# Fitting a minibinder to a ferredoxin surface

The binder covers a surface of strands, loops and short helical turns, where acidic side chains lie among nonpolar ones. This surface belongs to the ferredoxin subunit of a non-heme iron oxygenase from Betaproteobacteria.

Target sequence: MNTNWTDLMPLTDSFEGEVVRVELANKNLAIYQINGKVYCTDNQCTHGNALLSDGVIDGYEIECPFHQGRFDIRDGRVMCDPAEKALKSYPILIKEDRIWVDLN

Starting binder, 84 residues: SEEEKNEALLRLLERLIEENRSHPRIQRRLLIYYRRQLAIMAIRNPAKRRKPGQRLRRKVGLFMSIDSEFFSEEALEEIRRLVQ

Here is the predicted structure of the unmutated complex.
Amino acid sequence: MNTNWTDLMPLTDSFEGEVVRVELANKNLAIYQINGKVYCTDNQCTHGNALLSDGVIDGYEIECPFHQGRFDIRDGRVMCDPAEKALKSYPILIKEDRIWVDLN
Amino acid sequence: SEEEKNEALLRLLERLIEENRSHPRIQRRLLIYYRRQLAIMAIRNPAKRRKPGQRLRRKVGLFMSIDSEFFSEEALEEIRRLVQ
């Protein structure tokens, strides 16, 4: 099991029903909070040149702002056209009121 | 003020939802934004409203700019003012 956790942001900056962008040196991540749980995927939509943090959450799905492709936030799987390739999702750890991610 | 911007976006969304009754894709998005705006205004701590409020106004602005053919110039200008 991977033990390298990356500190992303304060938990208090993530809100229920919201998706936010966190940009690292070589990663652009989307952070979601749904039903009190935090999730993380790549932020770049796999279909086009759009950021999921600009999209909308509906239930457990994130809809791309540009072509309305949808992905399951919990595991990144494709939910509808035109999306064809899943998002990479990442494990999250909540510790000391901060959000940590496993990028490996 | 943040309160004034929250009220203004709520009012704008209510008008746009009514105006777009016959456009299901547009109305679906507006209803999602409307519910989100209500949730933000229900946050008890006013200091915690600013970030999600600003983020939502930017997101609505982007949506309306992409689908601008469904919105009057007055509505487009109104959202631009709220994003600033």

Every structure and binding outcome here is predicted rather than measured. Mutations always refer to the binder, and each variant is made from, and compared with, the best design so far.

## Variant 1: R28E

Q: Binder Arg28, in helix 2, forms salt bridges with target Asp58 and Glu63, near target Arg70. If the binder carried R28E, would binding strengthen?

A: No, it is predicted to weaken. Glu28 holds no steady contact, probably because the two acids repel it.

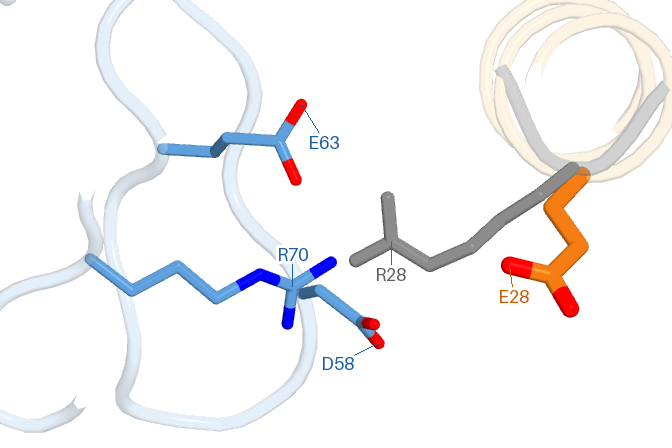
R28E with target Asp58, Glu63 and Arg70; close-ups show the old side chain gray, the new orange and target residues blue. Only one of the repeated predictions is pictured each time, with dashes for its possible hydrogen bonds; the discussion ignores those that don't recur across predictions.

## Variant 2: R28K, R36G, K51H

Q: Binder Arg28 pairs with target Asp58 and Glu63, Arg36 with target Glu18 and the Glu16 backbone, and Lys51 with target Asp13. Is the R28K, R36G, K51H variant a stronger binder or a weaker one?

A: A weaker one, as modelled. Lys28 keeps only the bridge to target Asp58, while Gly36 and His51 disengage. Lost charge pairing is the likely cost, though no mutation is isolated.

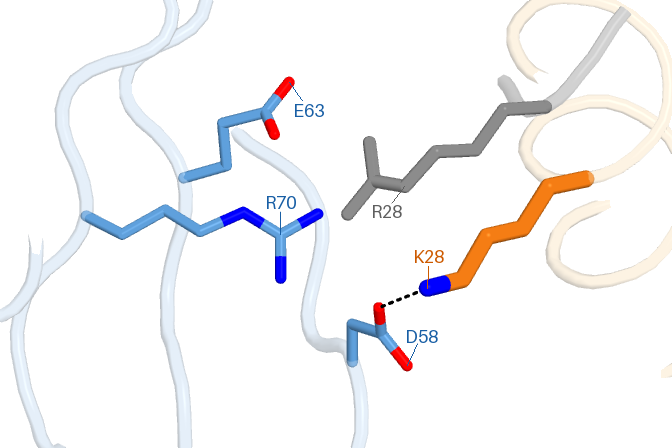
R28K with target Asp58, Glu63 and Arg70.

## Variant 3: P52D

Q: Binder Pro52, in helix 3, rests against target Phe15. Would you keep P52D or drop it?

A: Drop it; predicted binding suffers. Asp52 still meets target Phe15 but sits near target Glu18, which loses its salt bridge with binder Arg55. Repulsion between the acids may be responsible.

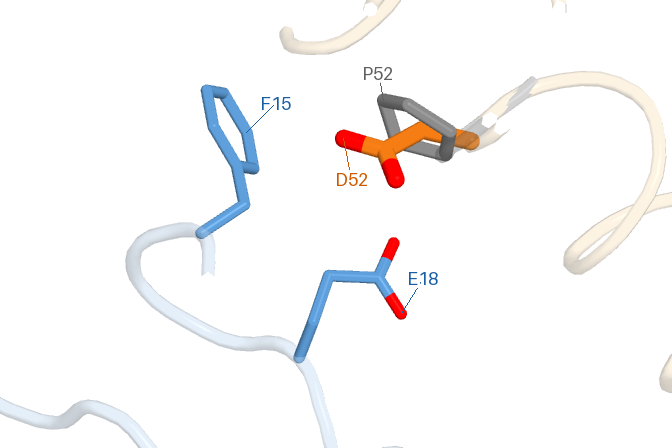
P52D with target Phe15 and Glu18.

## Variant 4: I43V

Q: Binder Ile43, in a loop, has no lasting target contact. Does I43V undermine what the design already does well?

A: No, predicted binding keeps pace. Val43 makes no steady contact either, so the missing carbon probably matters little. The starting design stays.

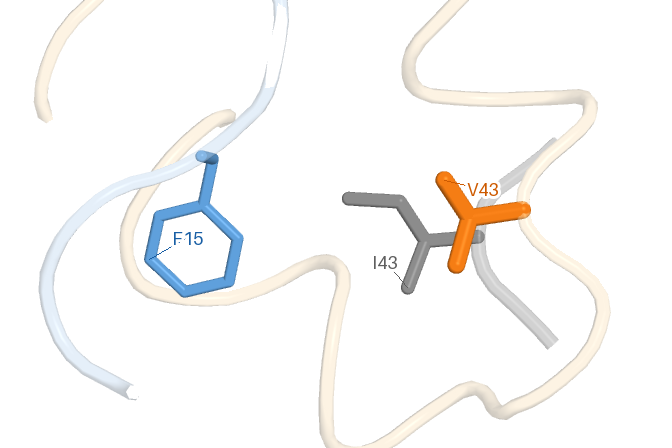
I43V with target Phe15.

## Variant 5: R28E, K51S

Q: Binder Arg28 pairs with target Asp58 and Glu63, and Lys51 with target Asp13. Do R28E and K51S compromise binding?

A: Yes, predicted binding is compromised. Glu28 puts negative charge beside target Asp58, and Ser51 loses contact. Both plausibly spoil the charge match.

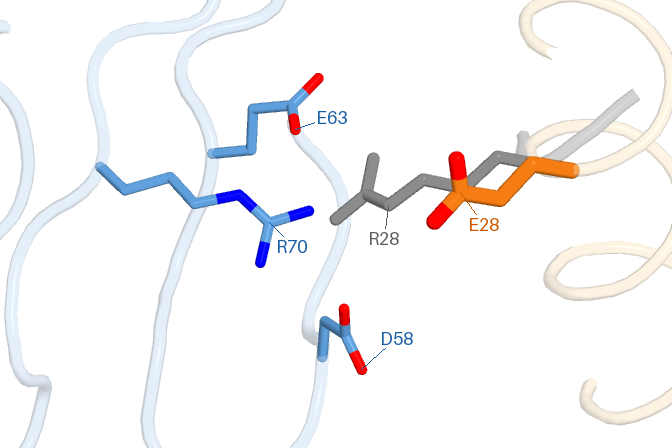
R28E with target Asp58, Glu63 and Arg70.

## Variant 6: I32S

Q: Binder Ile32, in helix 2, lies against target Val56 and Asp58. Does I32S make the association less stable?

A: Yes, the modelled association is less stable. Ser32 only grazes target Val56 and Ile57, and binder Arg28 loses both salt bridges. Isoleucine's nonpolar shape may seat the helix on this strand.

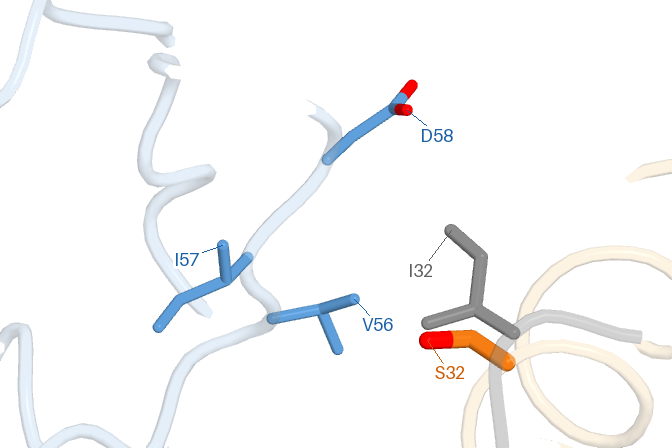
I32S with target Val56, Ile57 and Asp58.

## Variant 7: R36Q

Q: Binder Arg36, in helix 2, hydrogen-bonds to the target's Glu16 backbone and pairs with its Glu18. With R36Q, would binding strengthen?

A: Yes, it is predicted to strengthen. Gln36 keeps the backbone bond and settles against target Gly17, while binder Ile43 reaches target Phe15. A closer fit may outweigh the lost salt bridge. R36Q is carried forward.

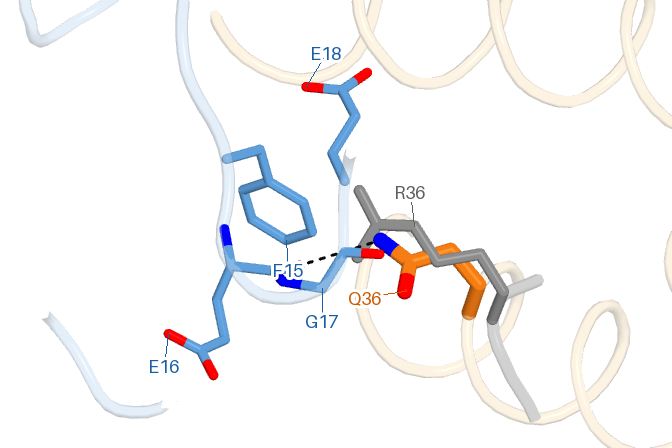
R36Q with target Phe15, Glu16, Gly17 and Glu18.

## Variant 8: I40F, K59D

Q: Binder Ile40 (helix 2) touches target Phe15, and binder Lys59 (helix 3) touches target Asp54. Do I40F and K59D give a stronger binder or a weaker one?

A: A far weaker one, by prediction. The binder cannot be placed reliably, so no contacts explain the result. Crowding or acid repulsion could contribute.

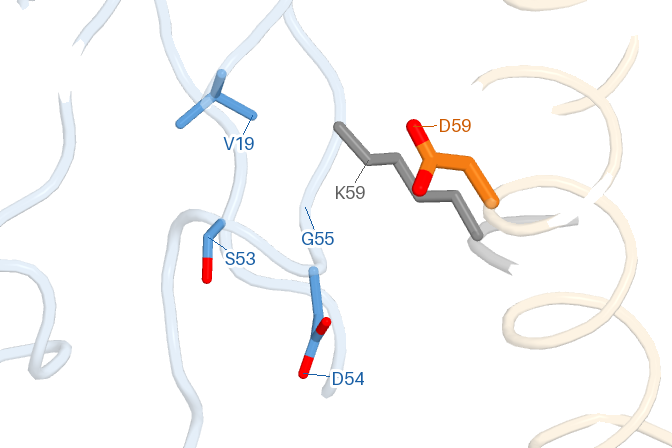
K59D with target Val19, Ser53, Asp54 and Gly55.

## Variant 9: Q36I

Q: Binder Gln36 bonds to the target's Glu16 backbone and touches its Gly17. Would you keep Q36I or drop it?

A: Drop it; predicted binding suffers badly. Ile36 merely brushes target Gly17. Its branched, nonpolar side chain cannot supply the hydrogen bond, a likely cause.

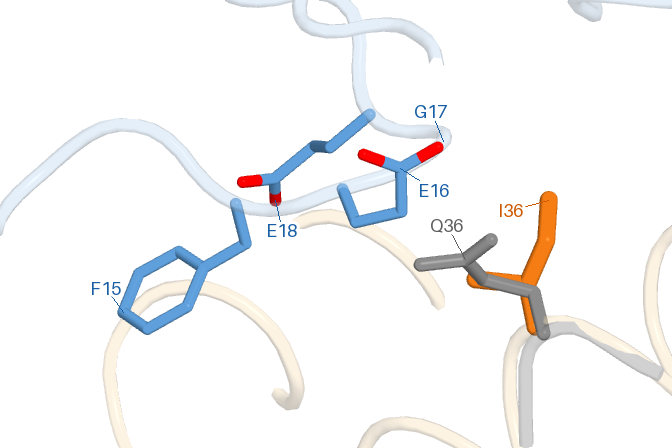
Q36I with target Phe15, Glu16, Gly17 and Glu18.

## Variant 10: P52W

Q: Binder Pro52 contacts only target Phe15. Does P52W undermine the best design so far?

A: No, it builds on it, improving predicted binding. Trp52 spreads over target Ser14, Phe15, Glu18 and Val20, and binder Gln36 gains a hydrogen bond to target Glu18. The broad ring apparently outweighs salt bridges lost by binder Arg28 and Lys51. P52W is kept.

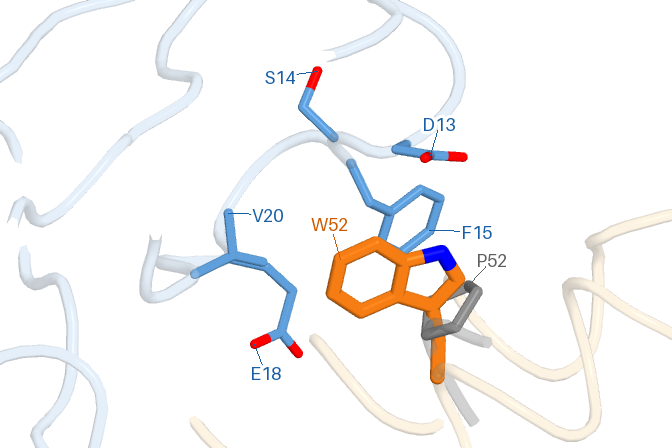
P52W with target Asp13, Ser14, Phe15, Glu18 and Val20.

## Variant 11: H23R, A39L

Q: Binder His23, in a loop, has no steady contact, while Ala39, in helix 2, touches target Phe15. Do H23R and A39L compromise binding?

A: They don't; predicted binding strengthens. Leu39 rests on target Phe15, and Arg23 stays unengaged. Leucine may cover the ring better, but neither mutation is tested alone. Both are kept.

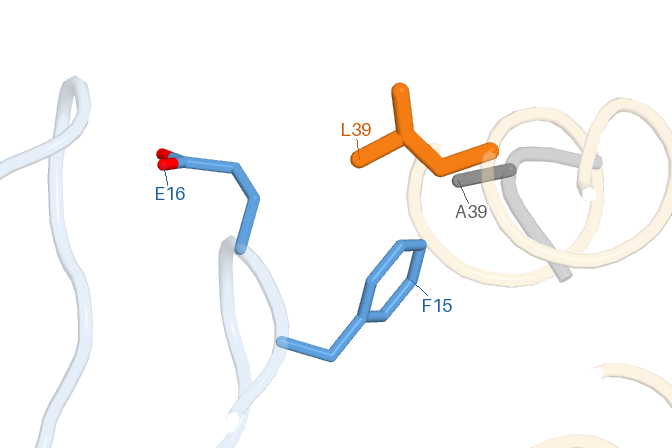
A39L with target Phe15 and Glu16.

## Variant 12: K51R

Q: Binder Lys51, in helix 3, now only skims target Asp13. Does K51R make the association less stable?

A: No, computed stability is about the same. Arg51 gains a salt bridge and a backbone hydrogen bond with target Asp13, perhaps offset by binder Lys48 losing its bond to target Thr12. The mutation is set aside.

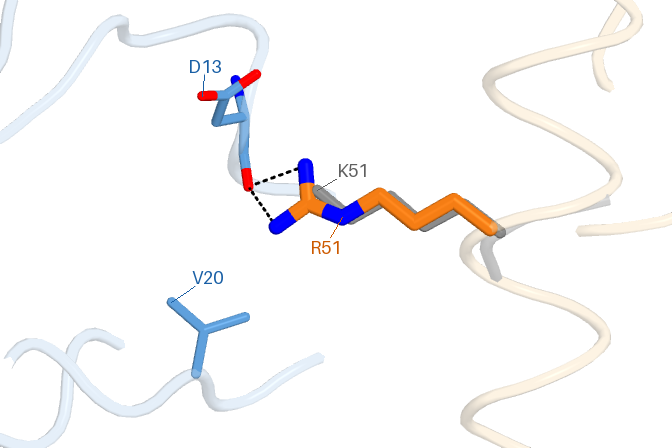
K51R with target Asp13 and Val20.

## Variant 13: Y33D, L38Q, K51R

Q: In binder helix 2, Tyr33 leans on target Val56 and Leu38 has no steady contact; binder Lys51 skims target Asp13. With Y33D, L38Q and K51R, would binding strengthen?

A: Yes, it is expected to, and all three are carried forward. Arg51 engages target Asp13, Asp33 hardly reaches target Val56, and Gln38 stays unengaged. Since K51R alone is neutral, the contacts leave this gain unexplained.

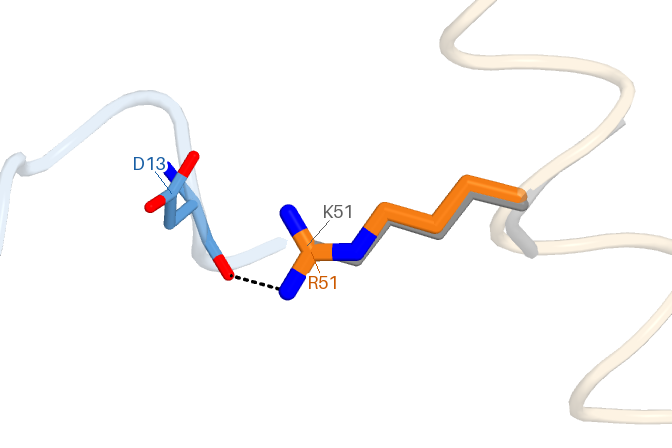
K51R with target Asp13.

## Variant 14: I32H, R51I

Q: Binder Ile32 covers target Val56 and Asp58, and Arg51 holds target Asp13. Is the I32H, R51I variant stronger or weaker?

A: Far weaker, as modelled. His32 touches target Val56 and bonds to the target's Ile57 backbone, but Ile51 disengages and binder Arg55 loses its salt bridge and backbone bonds. That disrupted network probably matters, and either mutation could be responsible.

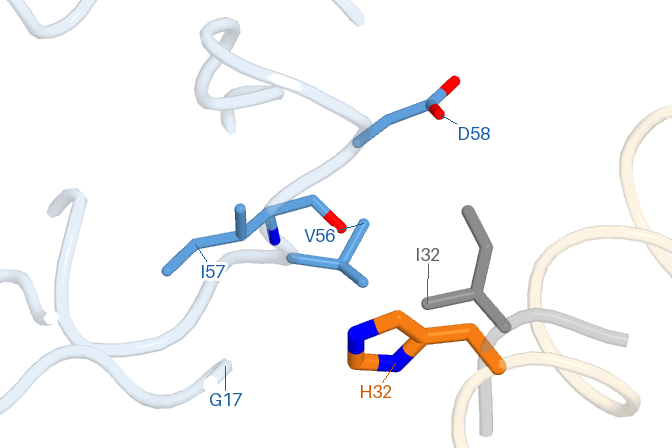
I32H with target Gly17, Val56, Ile57 and Asp58.

## Variant 15: L62H

Q: Binder Leu62, in helix 3, sits against target Asp54 and Phe66. Would you keep L62H or drop it?

A: Drop it; predicted binding falls. His62 only grazes target Phe66, suggesting that a polar ring fits here less well than leucine.

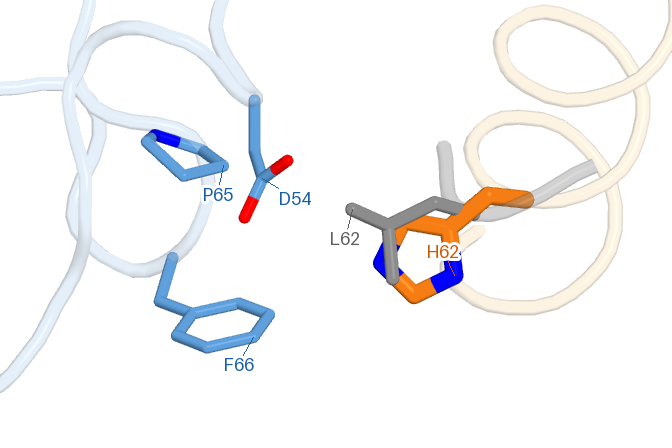
L62H with target Asp54, Pro65 and Phe66.

## Variant 16: Q36N

Q: Binder Gln36 lies over target Gly17 and hydrogen-bonds to target Glu18 and the Glu16 backbone. Does Q36N undermine the best design so far?

A: Yes, it severely undermines predicted binding. Asn36 loses both bonds and scarcely meets target Gly17. One carbon shorter, it probably cannot bring its amide within reach.

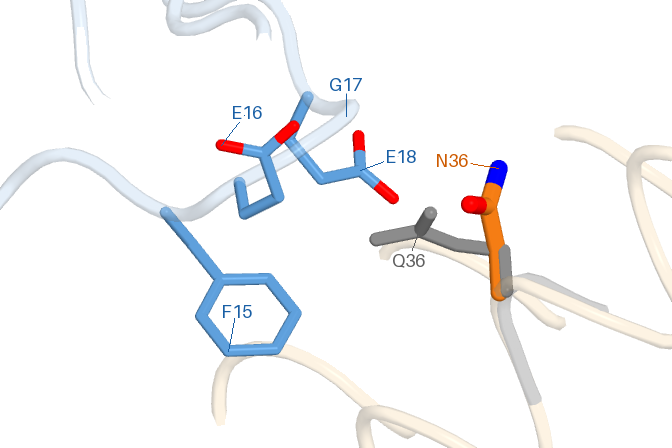
Q36N with target Phe15, Glu16, Gly17 and Glu18.

## What this target wants

The best design overall is variant 13, carrying H23R, Y33D, R36Q, L38Q, A39L, K51R and P52W. It is predicted to bind far better than the start, with a confidently modelled interface.

Final sequence: SEEEKNEALLRLLERLIEENRSRPRIQRRLLIDYRQQQLIMAIRNPAKRRRWGQRLRRKVGLFMSIDSEFFSEEALEEIRRLVQ

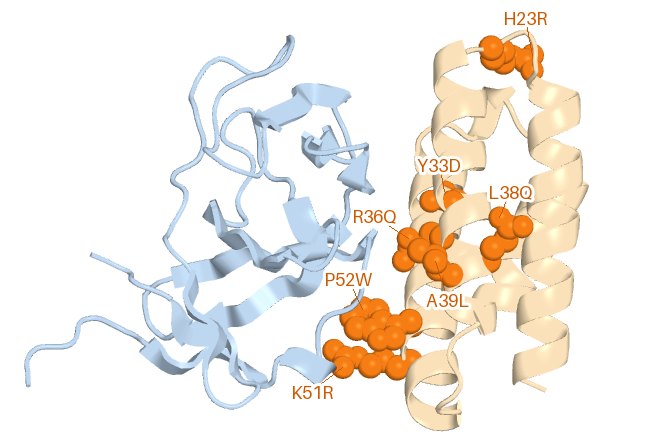
The final complex, with the target pale blue, the binder pale orange and side chains that differ from the start as orange spheres.

Around target Phe15 and Glu18, the predictions favor a broad aromatic ring at binder position 52 and a hydrogen-bond donor with enough reach at 36, where glutamine does best. Binder Leu39 and Ile43 add nonpolar cover, though their separate contributions are uncertain. Nonpolar side chains are also favored at binder position 32, against target Val56, and 62, against target Phe66.

The favored designs meet the target's acids with positive charge: binder Arg28, Arg51 and Arg55 pair with target Asp58, Asp13 and Glu18, respectively. An added salt bridge, however, does not guarantee a predicted gain.

The predictions argue against acids at binder positions 28 and 52, polar replacements at 32 and 62, and short or nonpolar side chains at 36.